# Editing a nanobody against the FAD assembly factor SdhE

The starting design was a nanobody of 125 residues that rested its CDR2 and CDR3 loops against the bacterial FAD assembly factor SdhE.

Target sequence: MTTEAELNRLKWQCRRGMLELDLFLQNFLEGSYNKLPQKDQGLFAELLSNTDQDLYAWLTGQEEPSNEAFKRMVKLIRQQPKTIF

Starting nanobody: DVQLVESGGGLVQPGGSLRLSCAASGRTISTYVMGWFRQAPGKAREFVVAITPLGFIVDAVSLEGRFTISRDNAKNTVYLQINSLRPEDTAVYYCASSETLRTDAITNPSEYQYWGQGTLVTVSS

Folding the sequences together gives this model.
């Protein structure tokens, strides 16, 4: 599964500086990431290599990724509950 | 620009509940982060709760979930439901809004652009 060093890298990568983008990514990392199969954990890490503009547009529903695996991952992230605390 | 007017404050007994309203005008609040802050006499302004345009809610952990924010975009209004009121909740409650906030700024009153004049809540034993 995910090492402490690997999780710390992911936490850093989820800090994009945009409020709702950060909330989407950090909430998912804390609440759902560890429950994913290894394949999907890798897909989430790969998703984080996309630009802030693309991620924001996808997670807010303004656009969809053309990559089908990213489309599925974005759907999972968008489906999580938005109440934090 | 955005103008915010709070209402619903008053005198309540400990253990009671109160619902505050924050009516916005000038612009729709659907694209704004809306927050509630409070200031007790002689104390600094304290973050209570906020709601983002996409519906994320961020609470002050120390308030134990007794404060619930909601937004009614059709009425351009935000609400604060306060339950299980305690004497230490006595304060002026302020509604605030900002269109752009960083994640680490959502609890910081100096980062909010627009403020109401406040509504006084007094909890007396």
């Amino acid at each position: 599964m995910t090492t402490e060093a690997e999780l710390n890298r992911l936490k850093w990568q989820c800090r994009r500086g945009m409020l709702e983008l950060d909330l989407f990514l950090q909430n998912f990392l804390e609440g759902s990431y560890n429950k994913l199969p290894q394949k999907d954990q890798g897909l989430f890490a790969e998703l984080l290599s996309n630009t802030d503009q693309d991620l924001y547009a996808w997670l807010t529903g303004q656009e969809e990724p053309s990559n089908e695996a990213f489309k599925r991952m974005v759907k999972l992230i968008r489906q999580q509950p938005k109440t934090i605390f | 620009d955005v103008q915010l007017v709070e209402s619903g404050g008053g005198l309540v007994q400990p253990g009671g509940s109160l619902r505050l309203s924050c009516a916005a005008s000038g612009r729709t609040i659907s694209t704004y982060v809306m927050g509630w802050f409070r200031q007790a006499p002689g104390k600094a302004r304290e973050f209570v709760v906020a709601i983002t345009p996409l519906g994320f809610i961020v609470d002050a952990v120390s308030l134990e979930g007794r404060f619930t924010i909601s937004r009614d975009n059709a009425k351009n209004t935000v609400y604060l439901q306060i339950n299980s009121l305690r004497p230490e909740d006595t304060a002026v409650y302020y509604c605030a809004s900002s269109e752009t906030l960083r994640t680490d700024a959502i609890t910081n009153p100096s980062e909010y652009q627009y403020w109401g004049q406040g509504t006084l809540v007094t909890v007396s034993s």

Residues are numbered sequentially along each chain, not by an antibody scheme. In CDR2, Thr52 and the backbone of Leu54 hydrogen-bonded to the target's Glu20, while Leu54 and Phe56 covered a helical patch formed by the target's Leu23 and Phe24. Ile57 paired its backbone with Lys82 and Ile84 in the target's C-terminal tail, and Val58 lay against the tail's Phe85. In CDR3, Thr103 and Ile106 met the target's Leu19.

All structures here were computed, and every statement about binding is a prediction from a modeled interface, not a measurement. Each mutant was built from and compared with the best design so far, called the reference.

## Leu54→Asp

Against the reference, Leu54→Asp in CDR2 was predicted to make the nanobody a far poorer binder. Leucine had lain against the target's Glu20 and Phe24, whereas the mutant could not be placed reliably. Aspartate probably cost nonpolar contact while bringing a negative charge near the glutamate. The edit was discarded.

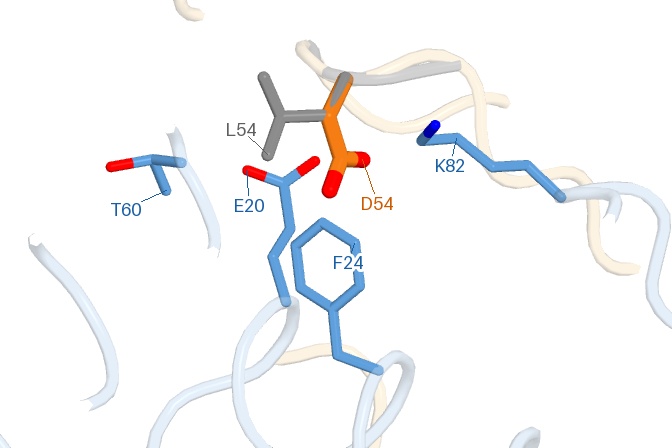
Leu54→Asp laid onto the reference pose, with the old side chain in gray, the new in orange, and target residues Glu20, Phe24, Thr60 and Lys82 in blue. Throughout, dashed lines are the polar contacts of just the one model drawn; the text goes by what most predictions agree on, which may be fewer bonds.

## Thr103→Lys

The predicted affinity of the CDR3 mutant Thr103→Lys was roughly maintained. Threonine had touched the target's Leu19 and hydrogen-bonded to its Asp22. The longer lysine ran along the target's Asp22, Leu23 and Gln26, bonding to Gln26, and the binder's Leu54 gained a backbone hydrogen bond to the target's Lys82. The exchange seemed an even one, and threonine stayed.

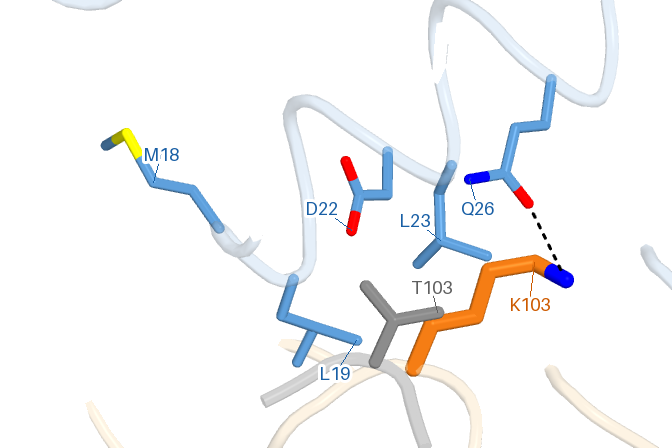
Thr103→Lys with target residues Leu19, Asp22, Leu23 and Gln26.

## Phe56→Ser and Thr103→Asp

Modeled together, Phe56→Ser and Thr103→Asp appeared to impair binding severely, and neither was kept. No dependable pose emerged. Serine lacks the ring that had covered the target's Leu23, Phe24 and Lys82, and aspartate would put an acid beside the target's Asp22. Either change could have been responsible.

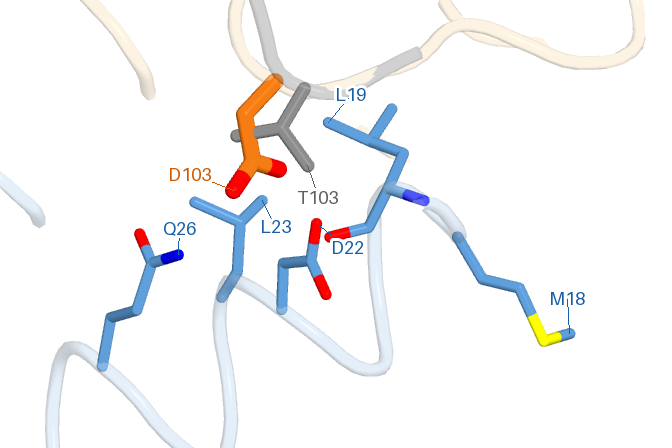
Thr103→Asp laid onto the reference pose near target residues Leu19, Asp22 and Leu23.

## Val58→Ile and Leu101→Gly

Swapping in Val58→Ile in CDR2 and Leu101→Gly in CDR3 was expected to leave an about equally good binder. Valine's contact with the target's Phe85 gave way to glancing contacts with its Leu23 and Ile84, and the binder's Leu54 lost its packing against the target's Phe24. Position 101 only grazed the target's Leu19 before and after, suggesting that its leucine contributed little. The reference stood.

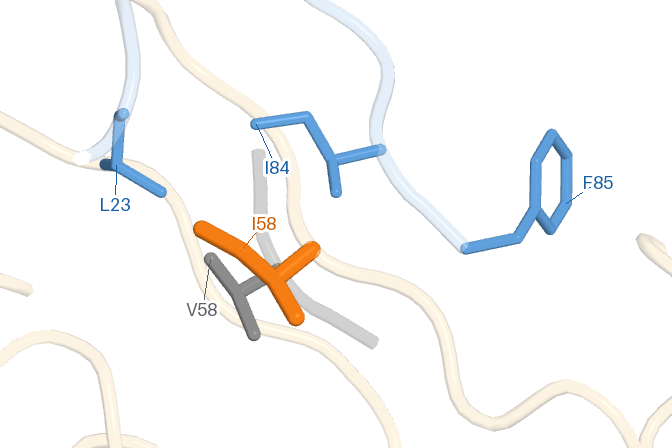
Val58→Ile with target residues Leu23, Ile84 and Phe85.

## Pro53→His and Phe56→Leu

The CDR2 pair Pro53→His and Phe56→Leu was predicted to give a much poorer binder than the reference and was dropped. Its placement on the target was uncertain. Proline had only brushed the target's Glu20, but its rigid ring may have shaped the loop. Leucine, though hydrophobic, offers less surface than phenylalanine to the target's Leu23 and Phe24. The two effects could not be separated.

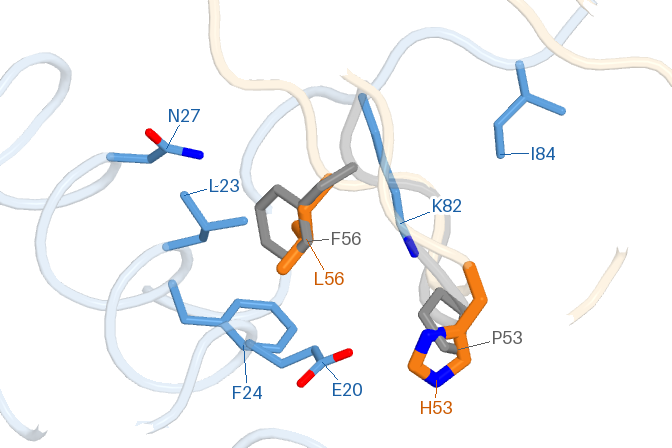
Pro53→His and Phe56→Leu with target residues Glu20, Leu23, Phe24 and Lys82.

## Leu54→Asn and Thr103→Phe

With Leu54→Asn and Thr103→Phe, computed affinity decreased sharply, and the reference was retained. There was no trustworthy pose to inspect. Asparagine would present a polar amide to the target's Phe24, and phenylalanine cannot reproduce threonine's side-chain hydrogen bonding near the target's Asp22, so both edits were plausible liabilities.

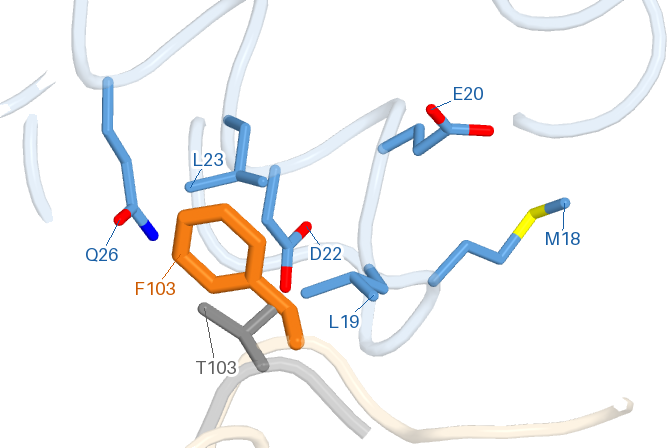
Thr103→Phe laid onto the reference pose near target residues Leu19, Asp22, Leu23 and Gln26.

## Leu54→Tyr and Thr103→Phe

The model combining Leu54→Tyr with Thr103→Phe indicated impaired binding, and the pair was set aside. Again the pose was unresolved, but the loss was milder than with asparagine beside the same Phe103. Tyrosine's ring may have preserved some of the nonpolar contact that leucine made with the target's Phe24.

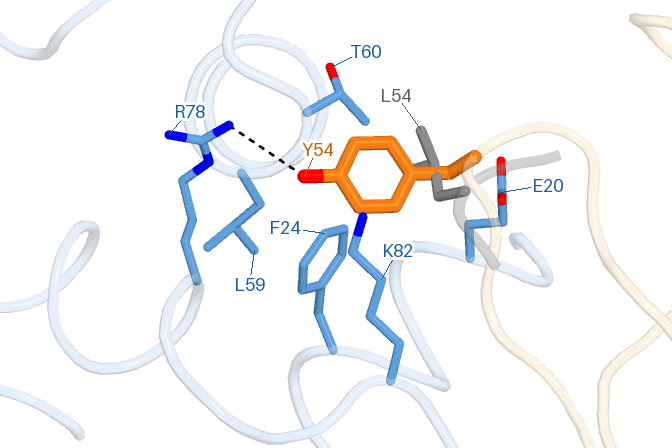
Leu54→Tyr with target residues Glu20, Phe24, Thr60 and Lys82.

## Ile106→Arg

Introducing Ile106→Arg in CDR3 left predicted binding about as strong as before. Arginine leaned on the target's Leu19 as isoleucine had, presumably through the hydrocarbon part of its side chain. The binder's Leu101 also gained a backbone hydrogen bond with that leucine, without evident net benefit. Isoleucine was kept.

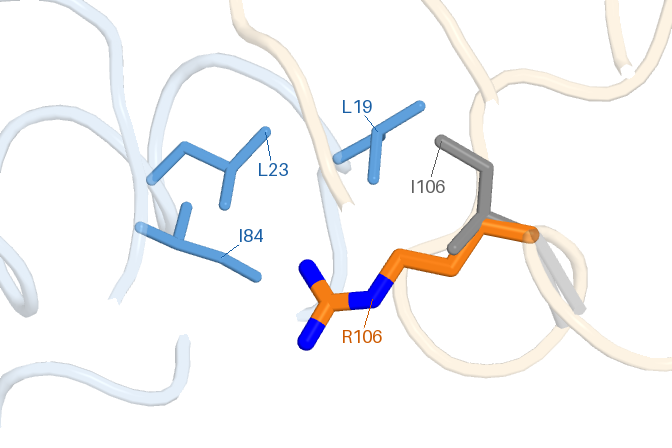
Ile106→Arg with target residues Leu19, Leu23 and Ile84.

## Asp59→Trp

Against the reference, Asp59→Trp in CDR2 was predicted to make a far better binder. Aspartate had scarcely reached the target's Ile84 and Phe85. Tryptophan packed against Phe85, and its backbone hydrogen-bonded to that of Ile84, extending the pairing begun by the binder's Ile57.

Aspartate has the same backbone groups, so the side chain's role in that bond was indirect. An aromatic ring probably suited the hydrophobic end of the tail better than a carboxylate and helped hold the chains together. This mutant became the reference.

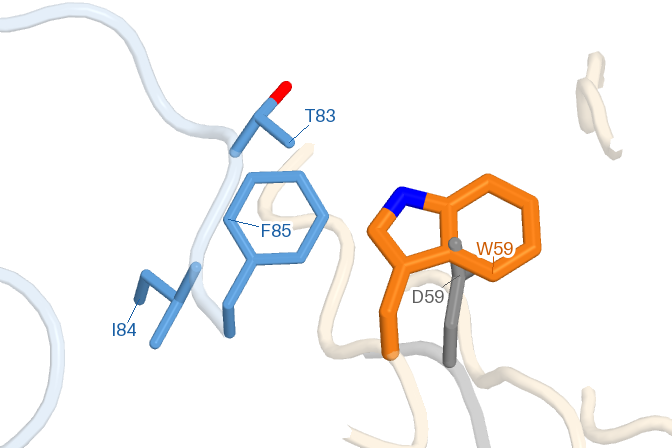
Asp59→Trp with target residues Thr83, Ile84 and Phe85.

## Pro53→Val and Phe56→Tyr

Predicted affinity fell steeply for the mutant carrying Pro53→Val and Phe56→Tyr, which was rejected. Phenylalanine had sat among the target's Leu23, Phe24, Lys82 and Ile84, but the mutant found no convincing position. Burying tyrosine's hydroxyl there may have been costly, or losing proline may have loosened CDR2.

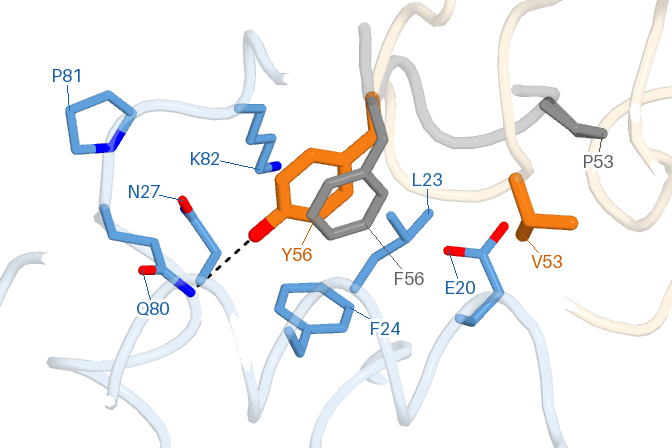
Pro53→Val and Phe56→Tyr with target residues Glu20, Leu23, Phe24, Asn27 and Lys82.

## Trp59→Tyr and Thr107→Asp

When Trp59→Tyr was modeled with Thr107→Asp in CDR3, binding appeared to be enhanced. Tyrosine kept the backbone bond to the target's Ile84 and the packing against Phe85, and added contact with the neighboring Thr83. Position 107 had no persistent target contact in either form. Meanwhile, the binder's Phe56 and Thr103 lost contact with the target's Ile84 and Leu19, respectively.

The smaller ring may have fitted the tail better, but an indirect effect of Asp107 could not be excluded. Both edits passed into the new reference.

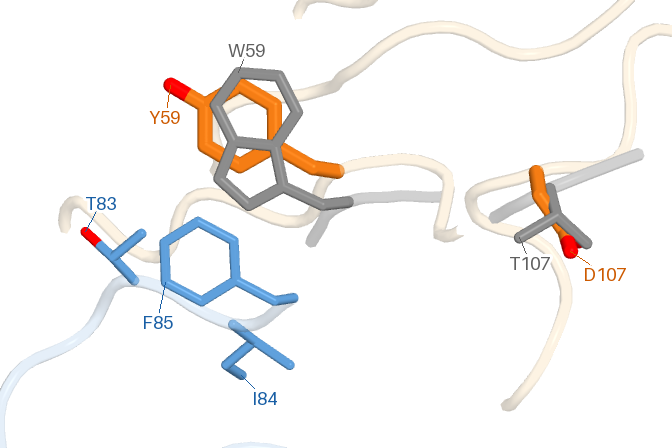
Trp59→Tyr and Thr107→Asp with target residues Thr83, Ile84 and Phe85.

## Ile57→Leu and Leu101→Tyr

Swapping in Ile57→Leu and Leu101→Tyr was expected to leave a much weaker binder, so neither was adopted. Leu57 preserved the backbone bonds to the target's Lys82 and Ile84, and Tyr101 turned a faint contact with the target's Leu19 into a backbone hydrogen bond. These contacts did not explain the loss.

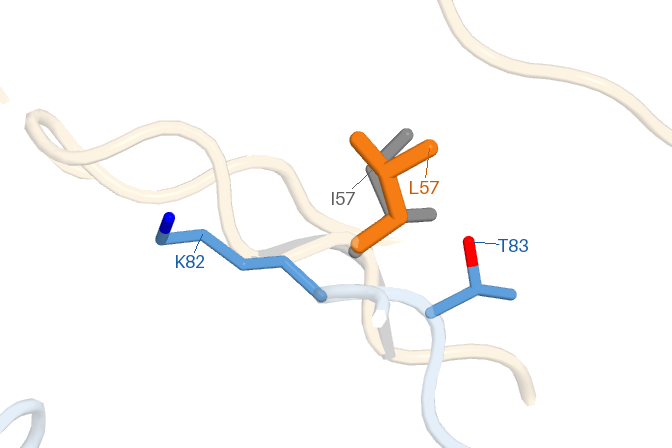
Ile57→Leu with target residues Lys82 and Thr83.

## Leu54→Glu and Asp104→Gly

Relative to the reference, Leu54→Glu with Asp104→Gly in CDR3 was predicted to give a far poorer binder. The complex could not be modeled with confidence. Glutamate, like aspartate earlier, would bring an acid toward the target's Glu20 and Phe24. Glycine removed the side chain that had formed a salt bridge with the target's Arg15 and may also have made CDR3 more flexible. Both edits were discarded.

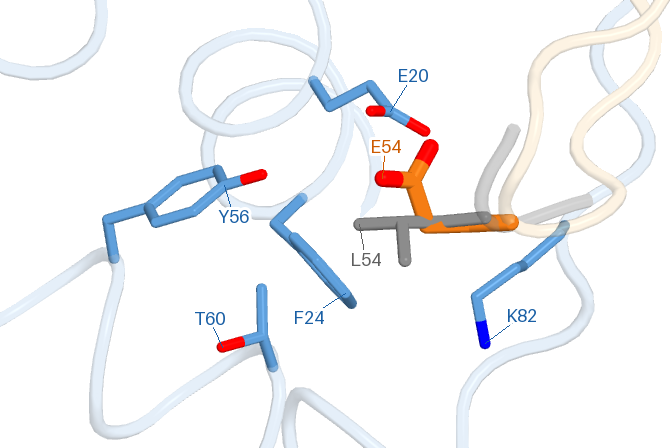
Leu54→Glu laid onto the reference pose near target residues Glu20, Phe24, Thr60 and Lys82.

## Leu54→Asp and Thr103→Gln

The computed affinity of the Leu54→Asp, Thr103→Gln mutant decreased greatly, leaving the reference in place. Without a reliable pose, it was unclear whether glutamine could replace threonine's hydrogen bond to the target's Asp22. Leu54→Asp alone had produced a large loss in the starting design and was probably sufficient here too.

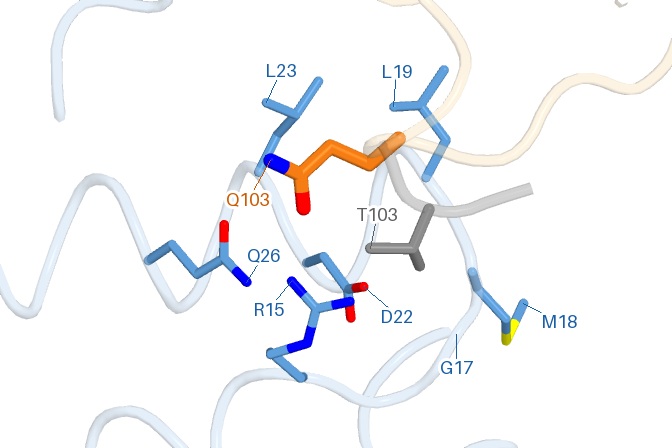
Thr103→Gln laid onto the reference pose near target residues Leu19, Asp22, Leu23 and Gln26.

## Thr103→Ser and Asp104→Tyr

In the model, Thr103→Ser and Asp104→Tyr appeared to leave binding essentially unaffected. Serine kept the hydrogen bond to the target's Asp22 and picked up contact with its Leu19. Tyrosine gave up the salt bridge to the target's Arg15 and found no lasting partner, which suggested that the bridge was dispensable. The pair was not carried forward.

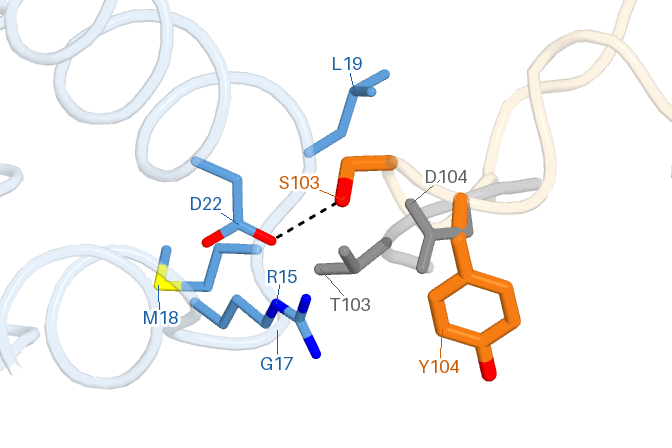
Thr103→Ser and Asp104→Tyr with target residues Arg15, Gly17, Leu19 and Asp22.

## Phe56→His

Substituting Phe56→His was predicted to leave a far weaker binder, and phenylalanine stayed. Histidine still touched the target's Leu23, Phe24 and Lys82, and it hydrogen-bonded to Glu20 where phenylalanine had only packed. The binder's Thr52 and Thr103 gained contact with the target's Leu19, while its Val58 lost the target's Ile84. The new bond apparently could not compensate for a smaller, more polar ring on a hydrophobic patch.

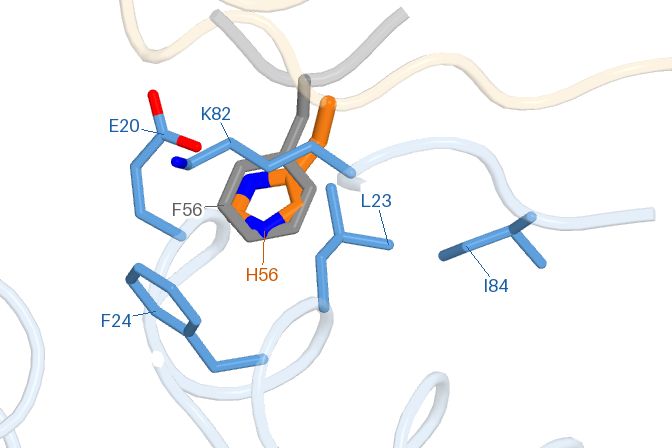
Phe56→His with target residues Glu20, Leu23, Phe24, Lys82 and Ile84.

## Thr103→Ser

Against the reference, Thr103→Ser alone left predicted binding much the same. Serine again preserved the hydrogen bond to the target's Asp22 and touched its Leu19, so threonine's extra methyl group seemed to matter little. The reference was unchanged.

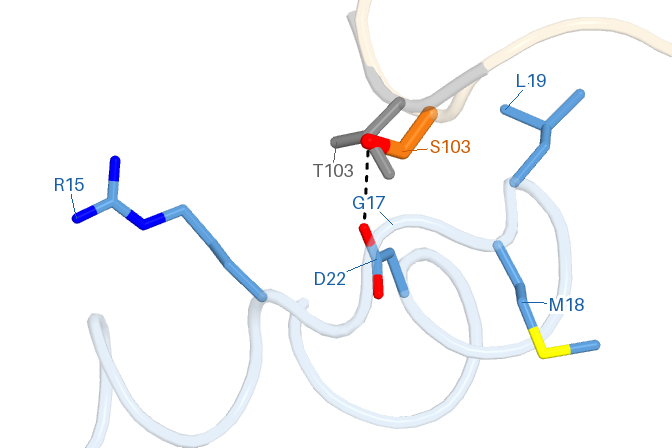
Thr103→Ser with target residues Met18, Leu19 and Asp22.

## Phe56→Trp and Asp104→Tyr

With Phe56→Trp and Asp104→Tyr, predicted affinity increased. Tryptophan no longer touched the target's Glu20, but it kept Leu23, Phe24 and Lys82 and reached Asn27, Gln80 and Ile84, spanning helix and tail. Tyr104 exchanged the salt bridge to the target's Arg15 for contact with its Gly17. The binder's Ile57, Thr100 and Thr103 gained the target's Thr83, Glu20 and Leu19, respectively, although Thr103 let go of the target's Asp22.

Broader coverage by the indole ring was a plausible explanation, since Asp104→Tyr had made little difference alongside Ser103. Tryptophan was never tried alone at this position, however, so the gain belonged to the pair. Both edits were kept.

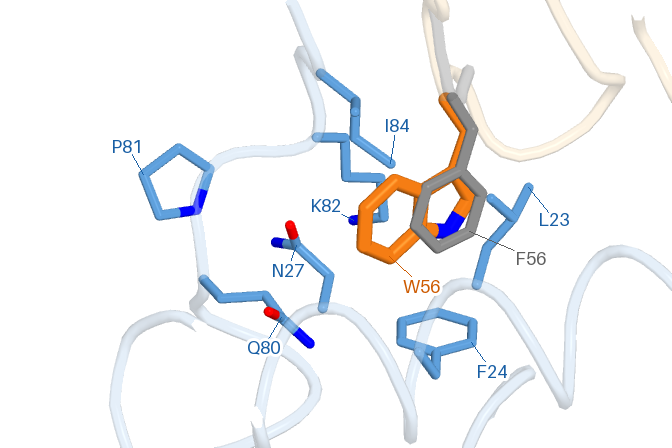
Phe56→Trp with target residues Leu23, Phe24, Asn27, Gln80, Lys82 and Ile84.

## The design with Phe56→Trp, Asp59→Tyr, Asp104→Tyr and Thr107→Asp

This last mutant was the best overall. Its interface was modeled with confidence, and it was predicted to bind far better than the starting design.

Final nanobody: DVQLVESGGGLVQPGGSLRLSCAASGRTISTYVMGWFRQAPGKAREFVVAITPLGWIVYAVSLEGRFTISRDNAKNTVYLQINSLRPEDTAVYYCASSETLRTYAIDNPSEYQYWGQGTLVTVSS

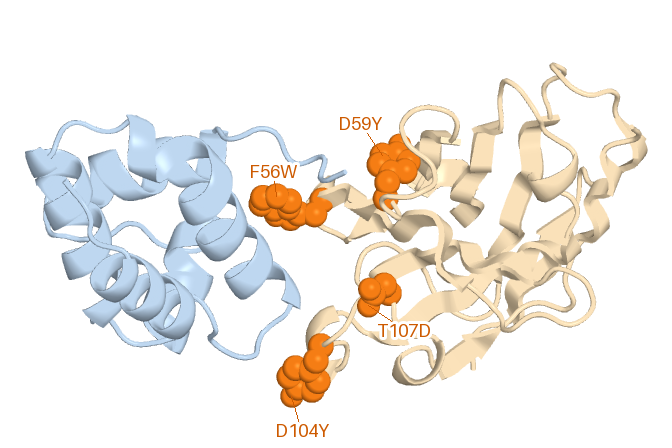
The whole final complex, with SdhE in pale blue, the nanobody in pale orange, and the side chains that differ from the start as orange spheres.

The predictions favored a binder whose CDR2 bridged the target's helix at Leu23 and Phe24 and its C-terminal tail. On the binder, that meant leucine at 54, a large and mostly nonpolar aromatic at 56 (phenylalanine or, in the best design, tryptophan), and tryptophan or tyrosine at 59 against the target's Phe85. The backbones of binder residues 57 and 59 paired with the tail, and Thr52 held the target's Glu20. CDR3, gathered around the target's Leu19, was more permissive, accepting lysine or serine at 103, tyrosine at 104 and arginine at 106.

The clearest choices to avoid were aspartate at binder positions 54 and 59 and histidine at 56. Other polar residues at 54, serine, leucine or tyrosine at 56, and replacements of Pro53 or Ile57 also accompanied weaker predicted binding, though only in double mutants. On this surface, the predictions favored preserving hydrophobic coverage over trading it for a side-chain hydrogen bond.